A binder for this putative bacterial aminoglycoside nucleotidyltransferase faces a chemically mixed site, where aromatic side chains lie among histidines and carboxylates. It has to cover the nonpolar surface while accommodating polar groups that are costly to take out of water. The binder here is a nanobody, numbered sequentially along its chain, as is the target. All structures and outcomes below are computed rather than measured, and real binding may differ.

Target sequence: MITEKDAIDLIMLAEELEINVFIDGGWGVDALLGEQTREHQDIDLFVEERQAVRFIHALHQQGFKERTETYSTPQHIVFTDADGRTVDLHLFTYTSERKIVFEGAIYPADTFNGEGCIGRKKVSCIPPQVQVAFHTGYVFDENDIKDVLALCYHFHIPIPEEYKPYAK

Starting nanobody, the initial running best: QGQLVESGGGLVQPGGSLRLSCADAGSISSHLPLAWYRQAPGKERELVARILADGSAFYADFVKGRFTISRDNAKSTLYLQMNSLKPEDTAMYYCAMPKGQFKEDYYYWGQGTRVTVSA

This is the structural model for those sequences.
Amino acid sequence: MITEKDAIDLIMLAEELEINVFIDGGWGVDALLGEQTREHQDIDLFVEERQAVRFIHALHQQGFKERTETYSTPQHIVFTDADGRTVDLHLFTYTSERKIVFEGAIYPADTFNGEGCIGRKKVSCIPPQVQVAFHTGYVFDENDIKDVLALCYHFHIPIPEEYKPYAK
Amino acid sequence: QGQLVESGGGLVQPGGSLRLSCADAGSISSHLPLAWYRQAPGKERELVARILADGSAFYADFVKGRFTISRDNAKSTLYLQMNSLKPEDTAMYYCAMPKGQFKEDYYYWGQGTRVTVSA
């Protein structure tokens, strides 16, 4: 379980080290909305690969350890601590044109330009339009429906076709 | 939503070859990493091979060059070419797809295709 305080502490840890982190997943959506809408099991963070060794070292000093999952890759590393707090770390690089490379796919340069807050802490995250787009074309559940519709309503984004049956 | 359908399994003698296919009647984003897993009776499911969107492939140590993973994004199809099969390769083989972009826990599993390697 990652609480609001846990999320803020992790973001501040990165800031103190001048490491840029970008929030994805459920905490990323709540940051965009400006309020915590539900409990979150983990926090999903993107960090540039060239800064990763320093951030991983900092996580180790905080008591986090790598946990190998069936889905783990060199670019997706799960960390847990003794209290069961979980950080899902995602490593990316930039192309010469400032596009984002993650697990062999290329994403637009503006993929991480979202701004939000967790409590009073301003954070960088995946912007609302990109979050909505990333929820299309795949299996989604009730949390995905809530998150997508909340983002669409809050930010005036057109509701994707596959989500329209769930809109009022 | 789509459903993953594995095929190409069967009974083969040691040293033989099989080519597994996995198709999705729904849509698969070309951005997703795809994988083959296997599960022998009484054992936990284990990764066999993974392929990223750019075609980069990763293999479990037990593969030792015998298997080749590939993908055809235009046809939304994943392949596993298995050569030099051993009795130890007997298992149910599953293709796996992440729930969505940046959601790397594999949510979709097909029904699996059985591979049996016996003399």

The mutation E104->S, in CDR3, comes out ahead in the prediction and is carried forward. The glutamate lies against target Y71, H76 and F102 and hydrogen-bonds to target H90, but it also sits near the negative charge of target E103. Serine retains the contact with target Y71 and hydrogen-bonds to target D88. Relief of charge repulsion plausibly outweighs the lost packing, and nanobody A53 also gains a backbone hydrogen bond with target E103.

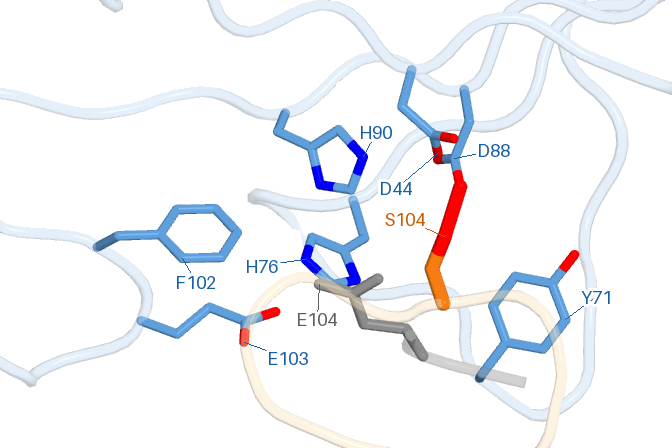
E104->S, with the old side chain in gray, the new one in orange, and target residues including Y71, D88, H90 and E103 in blue. Here and below, any dashes link polar atoms that lie close in one sampled model; the text follows the consensus of the predictions, so the two can differ.

Combining D54->L in CDR2 with K103->F in CDR3 ranks far worse than the running best. D54 pairs its backbone with target G104, and K103 forms a salt bridge with target D144. The mutant cannot be placed reliably on the target. Phenylalanine cannot supply that salt bridge, but either mutation could be responsible.

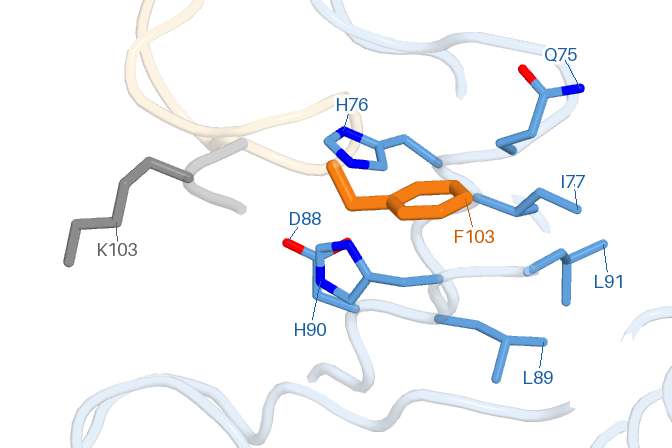
K103->F laid onto the earlier pose, with target H76, D88 and H90.

With P33->V in CDR1, the nanobody is predicted to bind far more weakly. Proline rests against target E103, whereas the valine mutant has no dependable pose. Since the side chains are similar in size, proline's restraint on the loop backbone may be what matters.

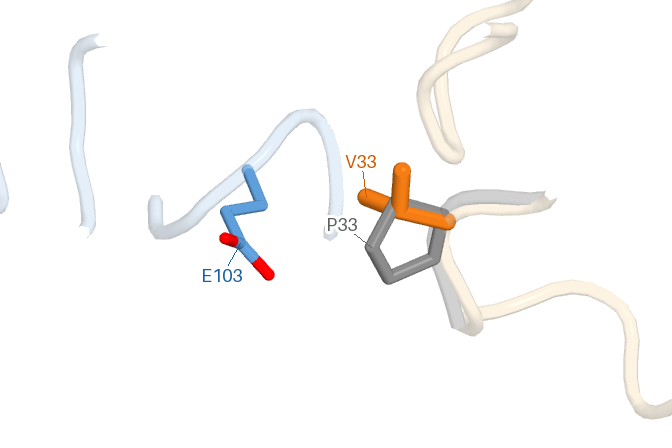
P33->V laid onto the earlier pose, with target E103.

F102->W in CDR3 ranks about level with the running best, so phenylalanine stays. It occupies a largely hydrophobic pocket formed by the target's F46, F102, Y107, T111, I126 and F134. Tryptophan keeps these neighbors, reaches target F112 and hydrogen-bonds to target Y107, while nanobody Y108 loses its contacts with target Y138 and V139. The pocket apparently accepts a larger ring without net benefit.

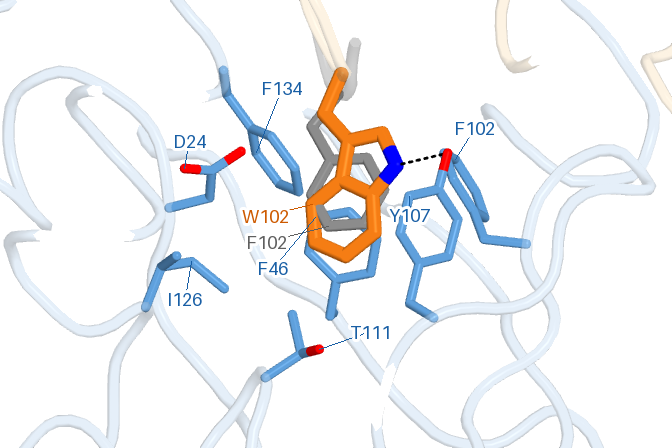
F102->W among target F46, F102, Y107, T111, I126 and F134.

Together, F58->E in CDR2 and Y107->L in CDR3 are predicted to boost binding greatly, and both join E104->S in the running best. F58 has no consistent partner, whereas glutamate touches target P74 and hydrogen-bonds to target Q75. Leucine preserves the tyrosine's contact with target Y71 and adds target T70. Elsewhere, nanobody R50 and Q101 gain hydrogen bonds to target Q75 and Y107 respectively, and framework W109 meets target T70. Fuller coverage of the target loop from T70 to Q75 may explain the gain, though neither mutation can be credited alone.

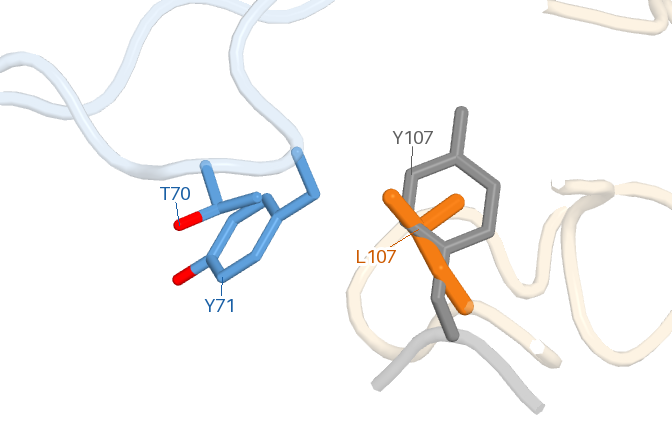
Y107->L beside target T70 and Y71.

The CDR3 mutant F102->S falls far behind in the prediction and yields no reliable pose. A small hydroxyl side chain cannot fill the space that phenylalanine occupies among target F46, I126, F134 and their neighbors. Given the tolerance for tryptophan, this suggests that a large ring here anchors the interface.

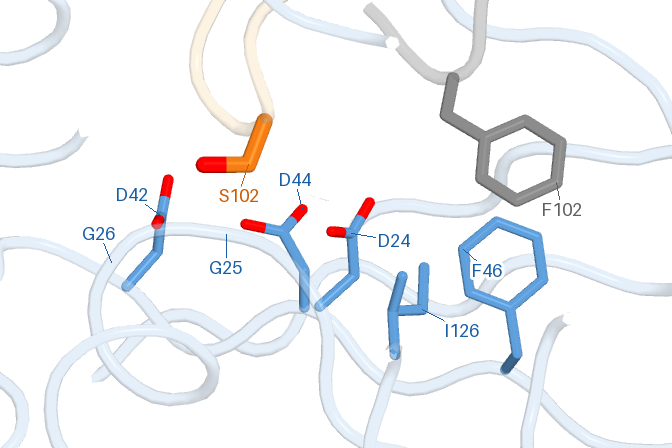
F102->S laid onto the earlier pose, with target D24, F46 and I126.

D105->P, also in CDR3, is predicted to diminish binding sharply. The aspartate sits near the like charge of target D42, and proline trades this for contact with target Y71. Nanobody K99 gains a salt bridge to target D141, while nanobody H31 leaves target A105. These changes hardly explain so large a loss, although proline may constrain the loop unfavorably.

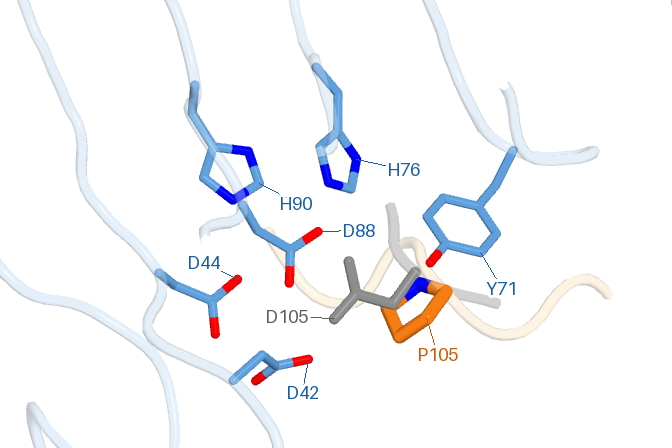
D105->P with target D42, D44, Y71 and H76.

A mutant carrying D54->T in CDR2 and F102->M in CDR3 ranks far worse. Threonine touches target V101 but loses the backbone hydrogen bond to target G104. Methionine stays in the pocket without reaching target T111 or I126. The whole pose shifts, and framework Y37 loses its hydrogen bond to the backbone of target T70. Poorer pocket filling and disturbed backbone pairing are both plausible causes.

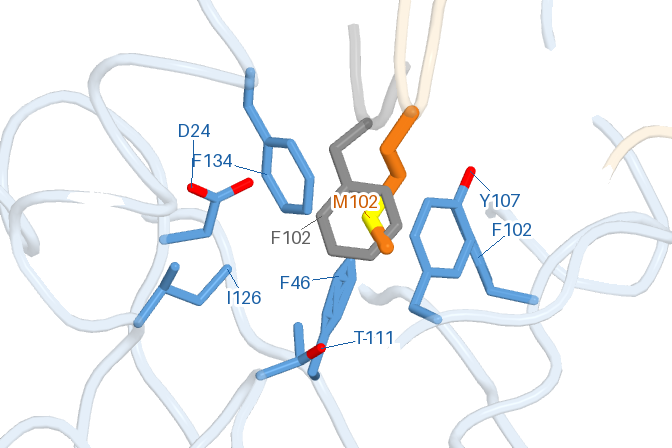
F102->M among target F46, F102, Y107, T111, I126 and F134.

The adjacent CDR3 mutations S104->H and D105->Y give a nanobody predicted to bind much more weakly. Histidine exchanges serine's hydrogen bond to target H76 for one to target E103 and touches target F102. Tyrosine hydrogen-bonds to target D44 and lies against target Y71, H76 and D88. The new contacts look favorable and do not account for the result, a reminder that touching more residues need not mean a better fit.

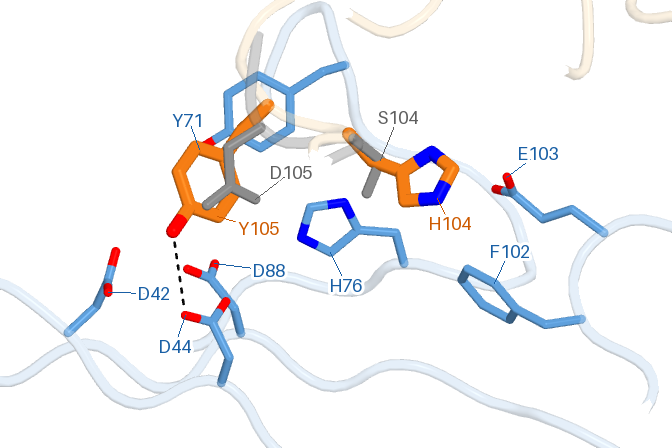
S104->H and D105->Y with target D44, Y71, H76, D88 and E103.

Pairing L52->A in CDR2 with Q101->P in CDR3 comes out far behind in the prediction. Leucine leans on target E103, which the shorter alanine only grazes. Proline contacts target Y107, F134 and Y138 but cannot reproduce glutamine's hydrogen bond to target Y107. Nanobody H31, A53 and E58 also lose interactions, so the cost may be spread across the interface.

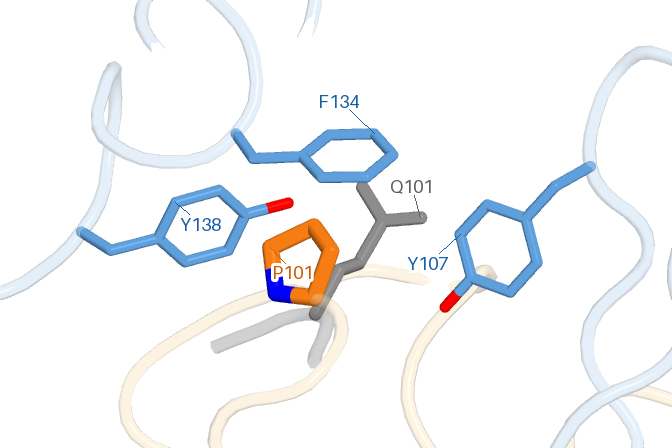
Q101->P beside target Y107, F134 and Y138.

R50->S in CDR2 is predicted to diminish binding severely. Arginine lies along target T73, hydrogen-bonds to target Q75 and forms a salt bridge with target E103. With serine, no trustworthy pose emerges, probably because it has neither the reach nor the charge to link these two target loops.

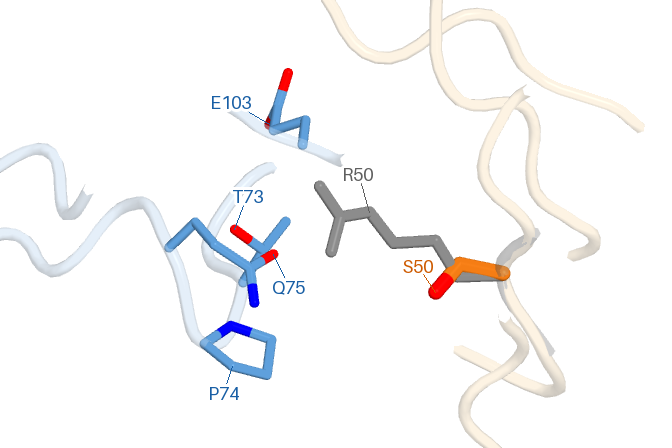
R50->S laid onto the earlier pose, with target T73, P74, Q75 and E103.

In CDR3, D105->I ranks far worse than the running best. Like proline, isoleucine removes the charge near target D42 and touches target Y71, and again nanobody H31 parts from target A105. Hydrogen bonds from nanobody Q101 to target Y107 and from nanobody K103 to target H135 also disappear. Proline's rigidity is therefore unlikely to be the whole explanation at this position.

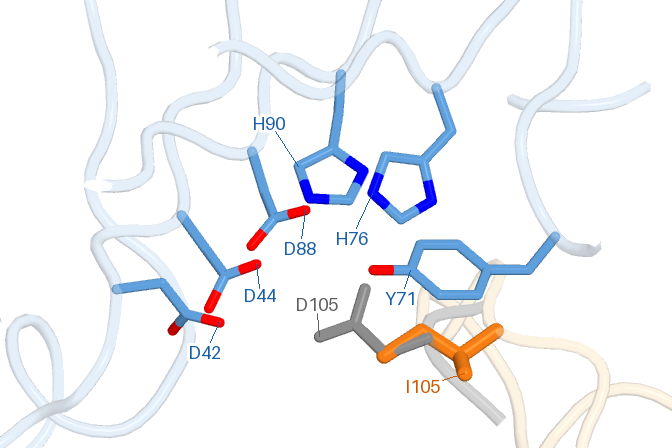
D105->I with target D42, D44, Y71 and H76.

The CDR3 mutant Y108->V is predicted to bind more tightly and becomes the running best. Tyrosine hydrogen-bonds to the backbone of target V139, whereas valine makes no lasting contact. Meanwhile, nanobody K103 moves its hydrogen bond from target H135 to the backbone of target F134. The contacts offer no clear reason for the gain, though a smaller residue may let the loop settle differently.

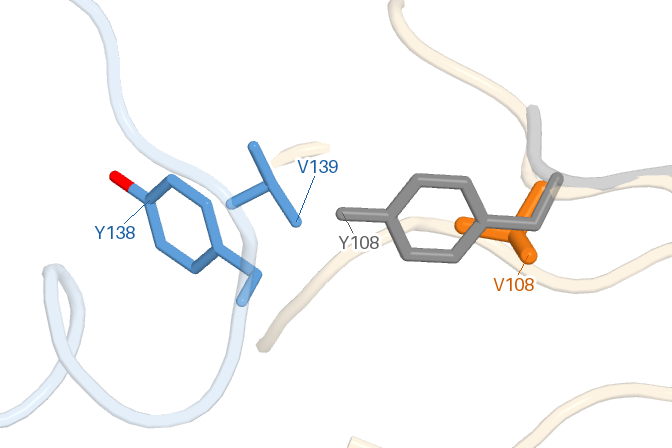
Y108->V with target Y138 and V139.

K103->D, a charge reversal in CDR3, comes out far behind in the prediction. Lysine runs alongside target H135 and Y138 and bonds to the backbone of target F134. Aspartate gives up these contacts and brings a negative charge close to target D144, so repulsion and lost packing probably both contribute.

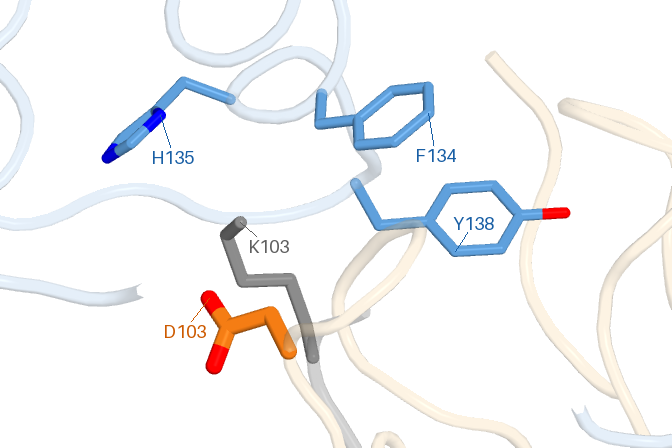
K103->D with target F134, H135 and Y138.

P33->Y in CDR1, made together with Q101->P in CDR3, ranks worse. Tyrosine maintains contact with target E103 and adds target T73, but nanobody R50 loses its salt bridge to target E103. The new proline still touches target F134 while forfeiting the hydrogen bond to target Y107. The added packing seems not to repay these polar losses, although the two mutations cannot be judged separately.

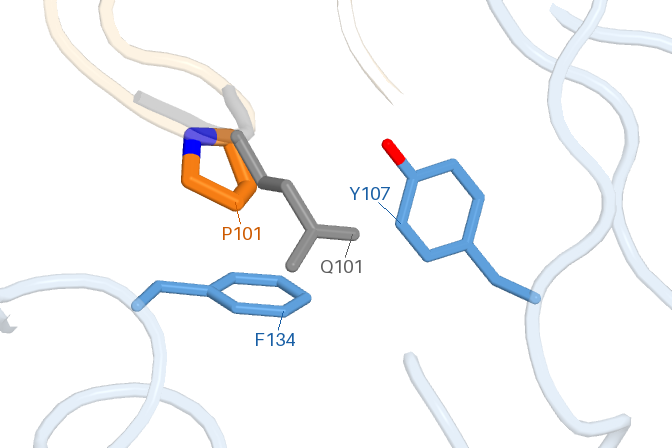
Q101->P beside target Y107 and F134.

Introducing H31->W in CDR1 is predicted to diminish binding greatly. Histidine sits against target A105, and the tryptophan mutant has no well-defined placement. The larger ring may not fit there, but without a pose this remains a guess.

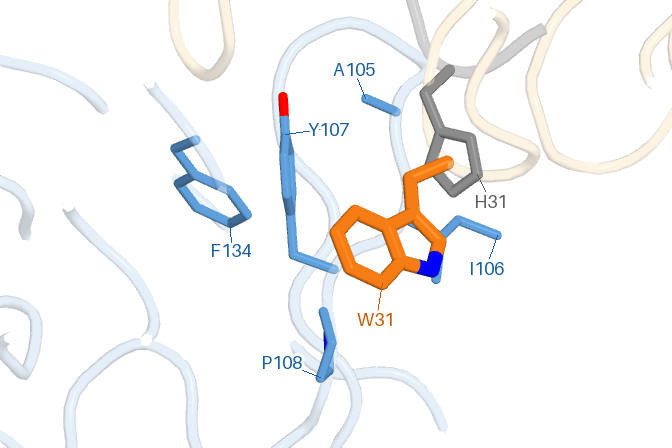
H31->W laid onto the earlier pose, with target A105, I106, Y107 and P108.

With both K103->D and S104->N in CDR3, the mutant ranks far worse. Aspartate again loses lysine's contacts and approaches target D144, while asparagine preserves serine's hydrogen bond to target H76 and rests against it. Nanobody R50 loses its polar links to target Q75 and E103. K103->D alone already carries a large predicted penalty, so little can be concluded about asparagine.

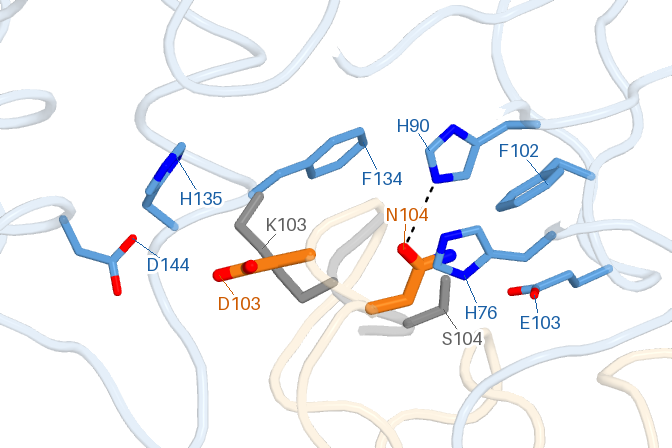
K103->D and S104->N with target H76, E103, H135 and D144.

D105->E in CDR3 leaves predicted binding essentially unchanged and is not adopted. In the running best, aspartate touches target Y71. Glutamate adds contact with target H76 but lies near the carboxylates of target D42, D44 and D88. Of the replacements tried here, only this acidic one holds its rank, a preference that the surrounding charges do not explain.

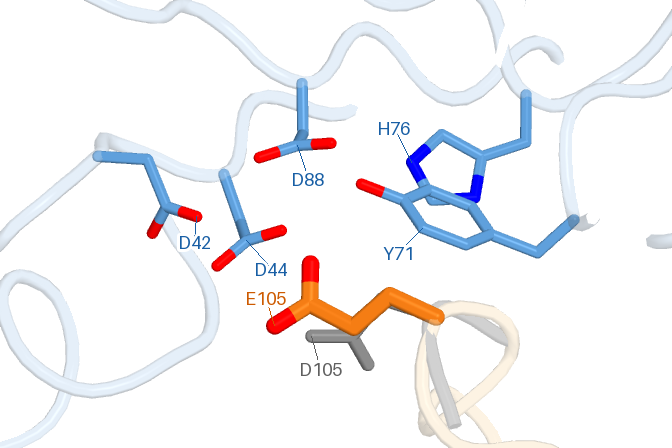
D105->E with target D42, D44, Y71, H76 and D88.

The best design overall carries F58->E, E104->S, Y107->L and Y108->V. It ranks far better than the starting nanobody, and its interface is predicted with confidence.

Final sequence: QGQLVESGGGLVQPGGSLRLSCADAGSISSHLPLAWYRQAPGKERELVARILADGSAEYADFVKGRFTISRDNAKSTLYLQMNSLKPEDTAMYYCAMPKGQFKSDYLVWGQGTRVTVSA

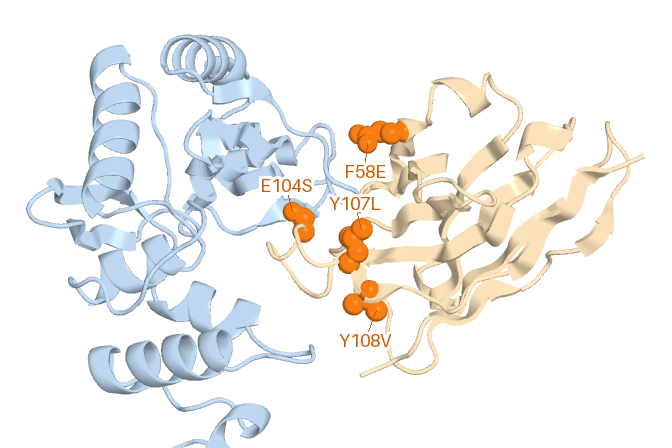
The final complex, with the target in pale blue, the nanobody in pale orange and the side chains that differ from the start as orange spheres.

Against this target, the predictions favor a large aromatic side chain at nanobody position 102, filling the pocket around target F46, I126 and F134. Phenylalanine suffices, and tryptophan does about as well. They also favor long, positive side chains near the target's acids: nanobody R50 pairs with target E103, and nanobody K103 lies along target H135 and Y138 while nanobody K99 pairs with target D144. At nanobody position 104, small, neutral serine is preferred to glutamate, yet position 105 fares best with an acid.

Around this core, the favored design covers the target loop from T70 to Q75 with E58 and L107, assessed only as a pair, and with framework Y37 and W109. Nanobody H31, P33 and L52 to D54 line target E103 to A105, partly through backbone hydrogen bonds. Nanobody Q101 supplies a hydrogen bond to target Y107, and at position 108 valine is preferred to tyrosine despite having no steady partner.

The predictions argue against shrinking nanobody F102 or R50 to serine, making K103 acidic, making D105 nonpolar, enlarging H31 to tryptophan or exchanging P33 for valine. Extra contacts at one position are best weighed against what the rest of the interface loses.